How does a small protein grip a surface that mixes greasy rings with charges and backbone groups that water already satisfies? That is the problem at this site on the PH domain of a putative serine/threonine-protein kinase B from Trypanosoma brucei brucei. Prolines, a cysteine and aromatic side chains lie among acidic and polar residues, spread over strands, loops and helices.

Target sequence: DVTHRGHVNKLGGGNGKSWKPRFLQIVRGQLILTDDEEGNNPKGLNLEQVQGACPVPYSTAKRDFVFALNTVGGEGMWFQAVSHGDMEMWVHAIQRGIG

Starting design, a 94-residue minibinder: MSEEELEEYRELAIEEAKEAIKEGKIRELRGGIIELAVSVEDDGEEIYFLISADKENPENISVWRRKESEPFFRQLPGEDFLKKIREILEKALQ

All structures and outcomes here are computed, with binding judged from models of the complex rather than measured. Each trial edits the current lead, the best binder so far, beginning with the starting design.

## Trial 1: L29K and F72Y

Binder L29, on the first strand, touches target Y58 and D64, while loop residue F72 covers target Q51 through C54 and N70. What happens when L29K and F72Y make both more polar?

Predicted affinity falls, and the starting design stays. The variant cannot be placed reliably on the target, and neither edit can be blamed alone.

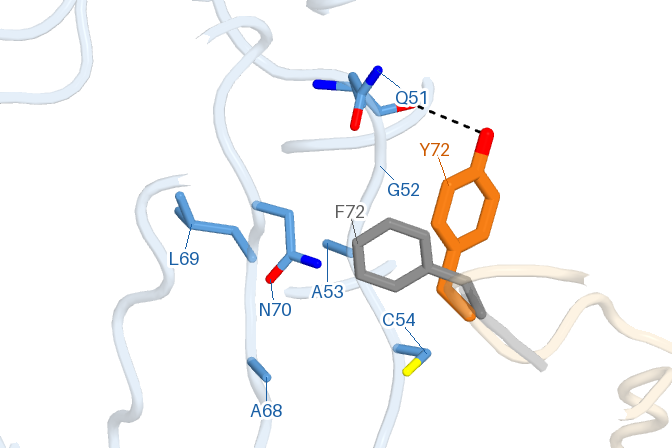
F72Y near target Q51 through C54 and N70, with the old side chain gray, the new one orange and target residues blue. These views use one predicted model apiece and draw its polar contacts as dashes; some don't hold up in repeat predictions, and the text doesn't count them.

## Trial 2: L29I

How does L29I fare, keeping a hydrocarbon where the binder meets target Y58 and D64?

Computed binding goes down, so leucine stays. No dependable binding arrangement emerges. Isoleucine branches closer to the backbone, which suggests that shape matters here as well as greasiness.

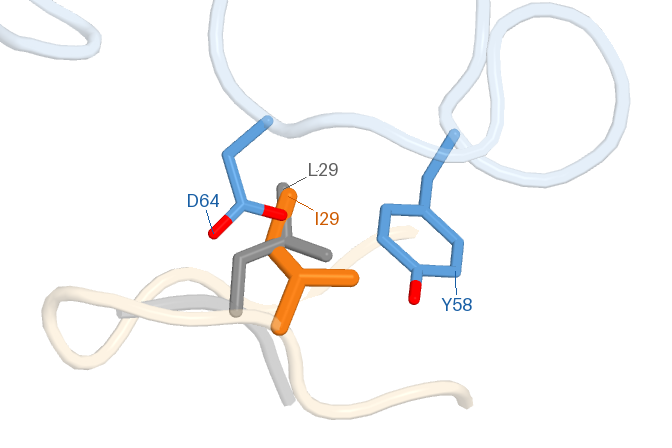
L29I beside target Y58 and D64.

## Trial 3: R30E and F72H

Binder R30, on the first strand, touches target F65 and holds target D64 through a salt bridge and a backbone hydrogen bond. What if R30E reverses its charge while F72H puts a polar ring by target C54 and N70?

The pair is inferior by the score and is dropped. Its placement is uncertain. Repulsion from target D64 is plausible, but the two effects cannot be separated.

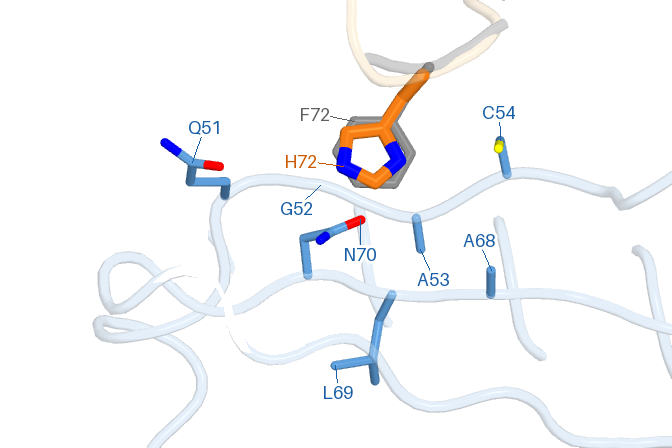
F72H with target Q51 through C54 and A68 through N70.

## Trial 4: F72L and F73Y

In the binder loop, F72 spans target Q51 through C54 and N70, and F73 meets target C54 and P57. What comes of shrinking one with F72L and adding a hydroxyl to the other with F73Y?

Predicted affinity rises sharply, and this variant becomes the current lead. L72 touches target G52, C54 and N70, while Y73 keeps its predecessor's partners. Binder W64 gains target C54, and binder P71 gains target N70. In exchange, binder L29 leaves target D64, W64 leaves target H92, and binder S62 loses its hydrogen bond to target E88. The loop may sit more snugly, though the credit belongs to the pair.

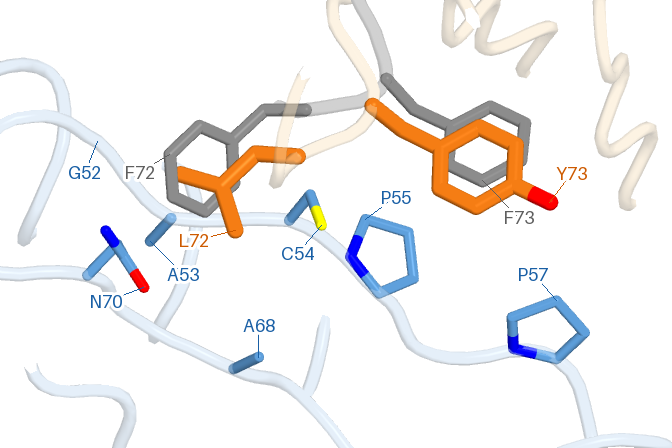
F72L and F73Y among target G52, C54, P57 and N70.

## Trial 5: I33L

Binder I33, on the second strand, rests against H84 in a target helix. Does moving its branch point with I33L matter?

The edit is expected to reduce affinity greatly and is not kept. With no trustworthy model of the complex, a need for isoleucine's particular shape is only an inference.

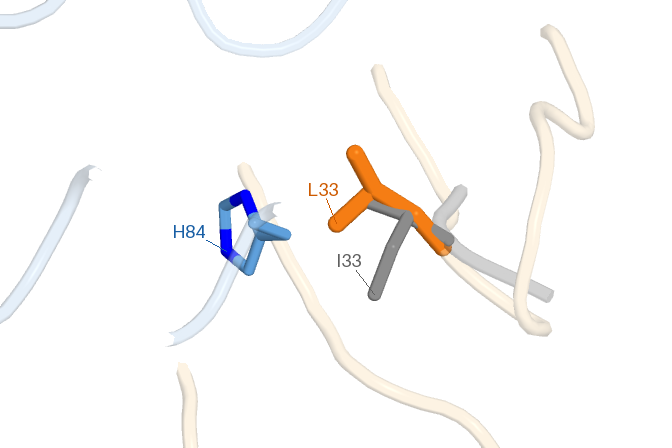
I33L next to target H84.

## Trial 6: S62H

Binder S62, on the fourth strand, now only grazes target E88. What does the longer reach of S62H do?

Computed binding is about the same, and the current lead keeps serine. Histidine does form a hydrogen bond to target E88, but that may merely repay the cost of displacing water.

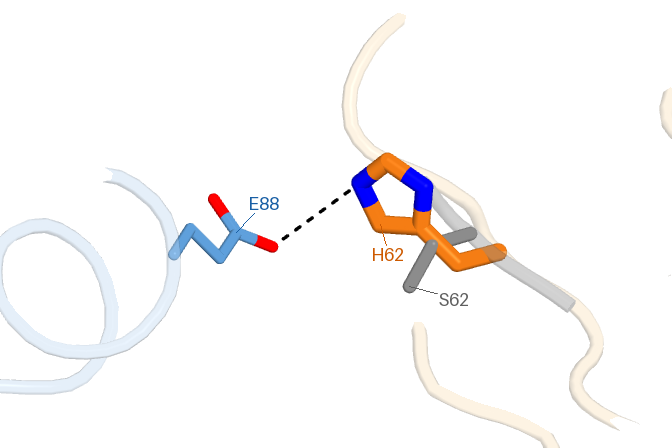
S62H and target E88.

## Trial 7: L72V

Binder L72 lies against target G52, C54 and N70. What follows from shortening it with L72V?

Predicted affinity falls steeply, so leucine remains. The variant finds no convincing position on the target. Valine may be too short to cover a patch that both leucine and phenylalanine reach.

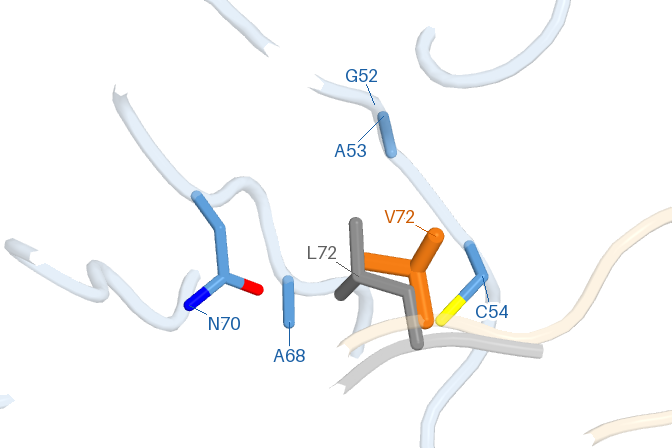
L72V near target G52, C54 and N70.

## Trial 8: R30M

Binder R30 touches target F65 and pairs its charge with target D64. How does R30M, long and flexible but neutral, compare?

It is far inferior by the score and is set aside. The model cannot settle on a complex, possibly because the positive charge facing target D64 is gone.

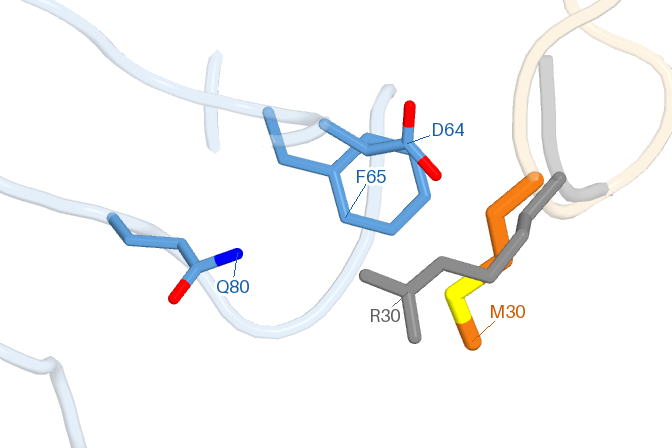
R30M, laid onto the earlier design's pose, with target D64, F65 and Q80.

## Trial 9: W64L and P71S

Binder W64, on the fourth strand, contacts target C54, P55 and V91, and loop residue P71 touches target N70. What is the effect of W64L together with P71S?

Computed binding goes down a long way, and both edits are discarded. No reliable contacts can be read. Losing the broad indole ring, loosening the loop, or both could be responsible.

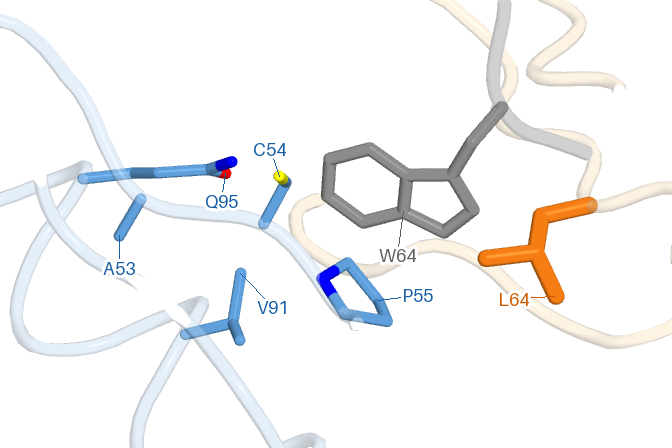
W64L with target C54, P55 and V91.

## Trial 10: Y73V

The ring of binder Y73 sits against target C54 and P57. What if Y73V replaces it with a small branched side chain?

Predicted affinity falls, and tyrosine is retained. The binder shifts, with V73 keeping target C54, losing P57 and making a backbone hydrogen bond to Q95. Binder L29, A37 and S62 gain contacts with target D64, P57 and E88, respectively, while binder W64, P71 and L72 lose target C54, N70 and G52. An aromatic ring at 73 seems to help seat the loop.

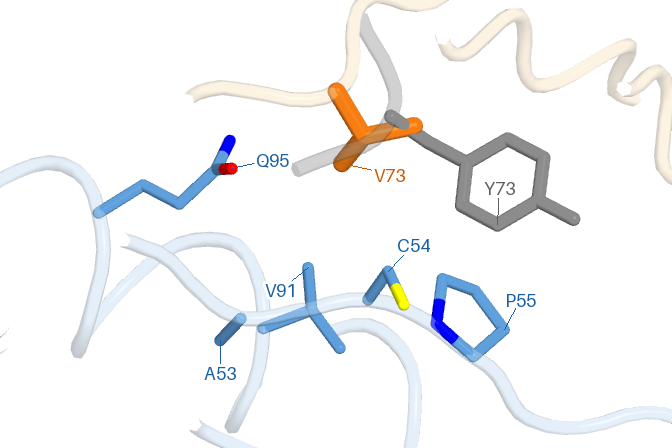
Y73V near target C54, P55 and Q95, with the old binder laid onto the new pose.

## Trial 11: L72Y

What happens when L72Y returns a ring to the binder position facing target G52, C54 and N70?

The edit is expected to reduce affinity substantially, and the current lead stands. The binding geometry is unresolved. Tyrosine may be too bulky or polar here, which would also fit trial 1.

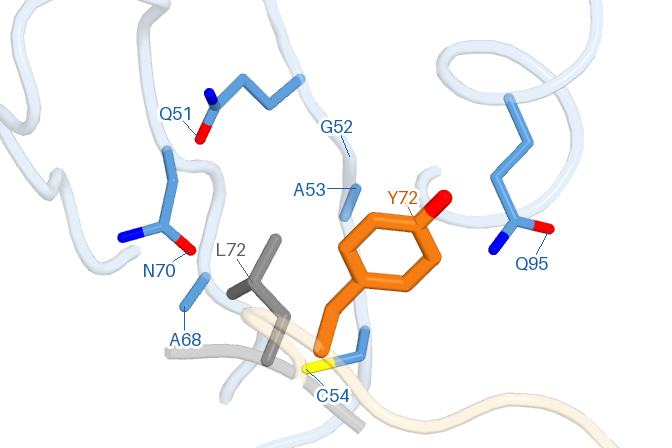
L72Y beside target G52, C54, N70 and Q95.

## Trial 12: R30F

Binder R30 meets both the acid of target D64 and the ring of target F65. How does the aromatic edit R30F perform?

Computed binding goes down markedly, and the edit is rejected. The binder docks differently, with F30 against target G76, M77 and W78 and making backbone hydrogen bonds to target N70 and W78. As with methionine, losing the charge may remove an anchor for the original arrangement.

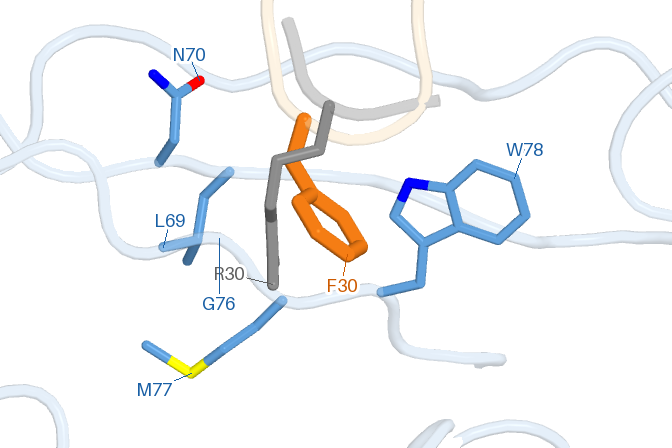
R30F among target N70, G76, M77 and W78, with the old binder laid onto the new pose.

## Trial 13: R30K

R30K offers a different positive group where the binder's arginine touches target F65 and forms a salt bridge with target D64. Which way does the prediction move?

Predicted affinity rises, and R30K joins the current lead. Lysine still touches both target residues, although no salt bridge is modelled. The series suggests that positive charge suits this position, but the contacts do not explain lysine's advantage.

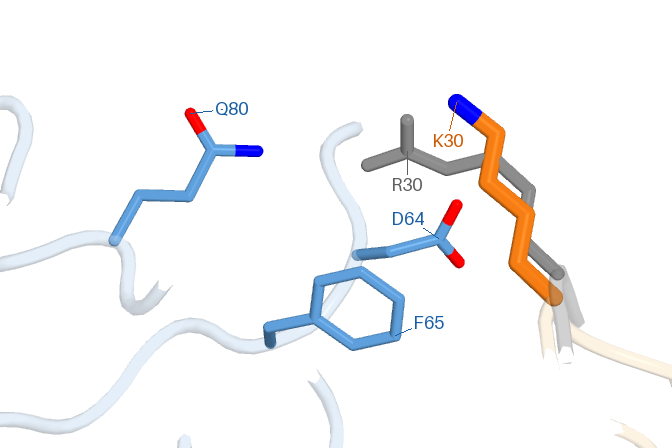
R30K with target D64, F65 and Q80.

## Trial 14: S52T

Binder S52, on the third strand, scarcely reaches target H84. What does the extra methyl group of S52T do?

Predicted affinity is essentially unchanged, so the edit is not carried forward. Threonine makes fuller contact with target H84, apparently too small an addition to matter.

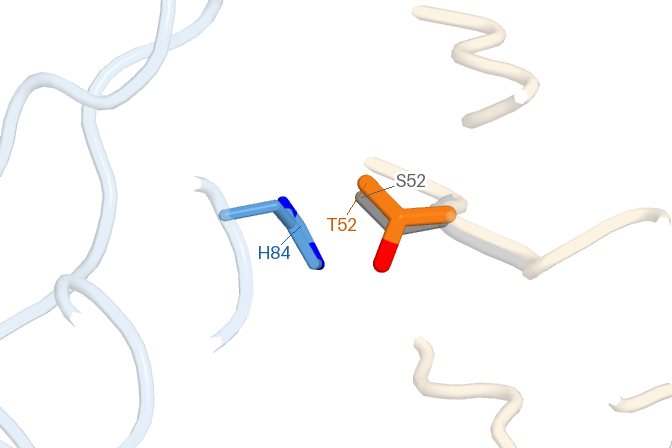
S52T beside target H84.

## Trial 15: R27F

Binder R27, on the first strand, lies against target Y58. What if R27F offers that tyrosine another ring?

The variant is much inferior by the score, and arginine stays. The binder shifts, and F27 only brushes target S59 instead of meeting Y58. Arginine's length and flexibility may allow a contact that a rigid ring cannot copy.

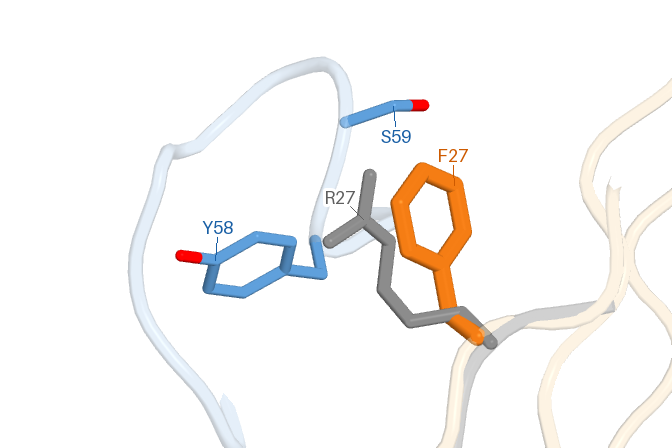
R27F near target Y58 and S59.

## Trial 16: W64I

Binder W64 bridges target C54 and P55 on a strand and V91 on a helix. How does the smaller hydrophobic side chain of W64I compare?

Predicted affinity falls heavily, and tryptophan is kept. No credible complex is found. This single edit suggests that the span needs a broad side chain, consistent with trial 9.

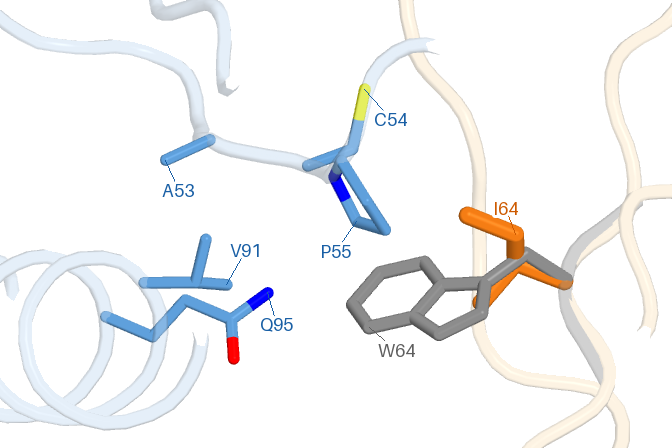
W64I, laid onto the earlier design's pose, with target C54, P55 and V91.

## Trial 17: L50R

Binder L50, on the third strand, nestles against target P55 and P57. What results from adding length and charge with L50R?

Computed binding goes down sharply, leaving the current lead in place. The binder's position becomes uncertain. Proline rings probably offer too little compensation for burying a charge.

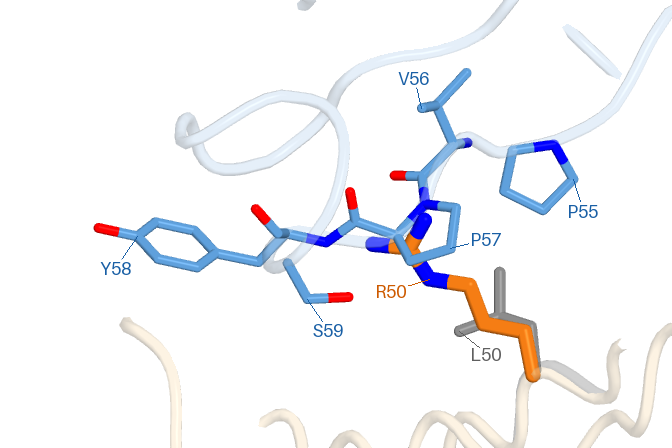
L50R, laid onto the earlier design's pose, along target P55 through S59.

## Trial 18: S52R

Binder S52 makes only glancing contact with target H84. What happens when S52R puts a long, charged side chain there?

The edit is expected to enhance affinity and enters the current lead. R52 forms a hydrogen bond to the backbone of target V56. Arginine likely reaches a carbonyl that serine and threonine are too short to use.

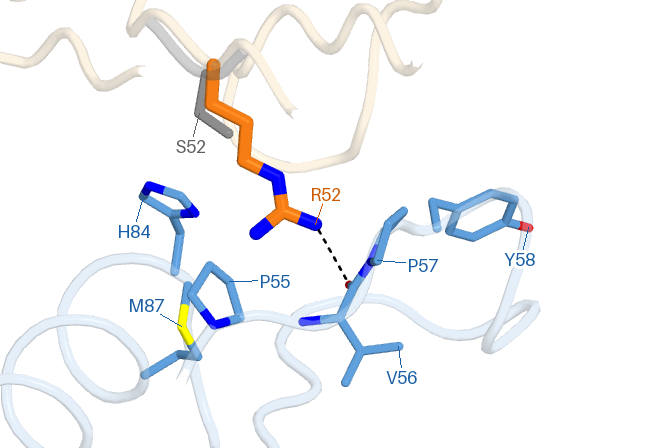
S52R with target P55 through Y58, H84 and M87.

## Trial 19: P71V

Binder P71 touches target N70 from the loop. Does replacing its ring through P71V make a difference?

Computed binding holds roughly level, and proline stays. Valine touches target N70 too, suggesting that this contact does not depend on proline's ring.

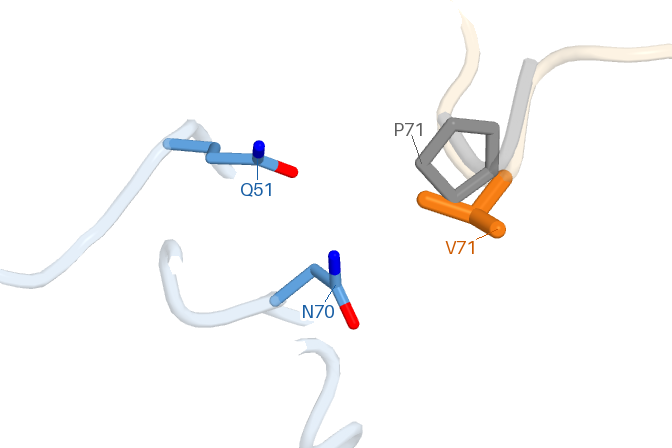
P71V near target Q51 and N70.

## The resulting design

The best design carries R30K, S52R, F72L and F73Y, and it is far superior to the start by the score, with a confidently predicted interface.

Final sequence: MSEEELEEYRELAIEEAKEAIKEGKIRELKGGIIELAVSVEDDGEEIYFLIRADKENPENISVWRRKESEPLYRQLPGEDFLKKIREILEKALQ

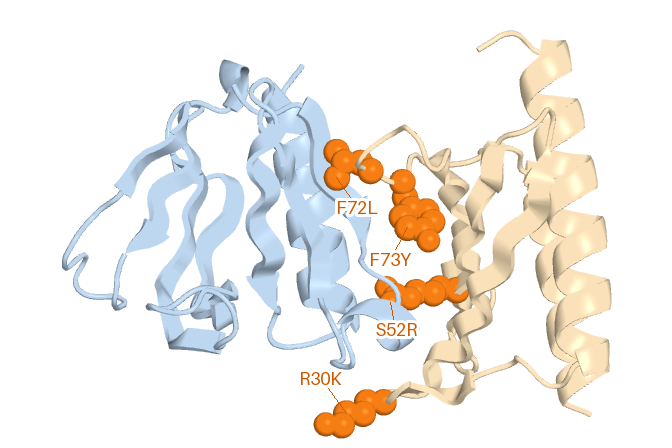
The whole final complex, with the target pale blue, the binder pale orange and side chains that differ from the start as orange spheres.

## What this target wants

The predictions favor a closely fitted hydrophobic center over target C54, P55 and P57, supplied by binder L50, the broad ring of W64 and an aromatic residue at 73. Beside these, binder position 72 does best with leucine against target G52, C54, L69 and N70, although its gain over phenylalanine is seen only together with F73Y.

Around that center, they favor a positive residue at binder position 30 facing target D64 and F65, preferably lysine, and arginine at 52 reaching the backbone of target V56. Binder R27 and L29 are best kept against target Y58, and I33 against target H84. Binder E35 forms a hydrogen bond to the backbone of target Y58 but is untested. The binder edits S62H and P71V make little difference.

On the binder, the predictions argue against neutral side chains at 30, arginine at 50, phenylalanine at 27, smaller aliphatic residues at 64 or 73, and valine or tyrosine at 72. Even exchanging leucine and isoleucine at 29 or 33 lowers predicted affinity, so matching this surface appears to take shape as well as chemistry.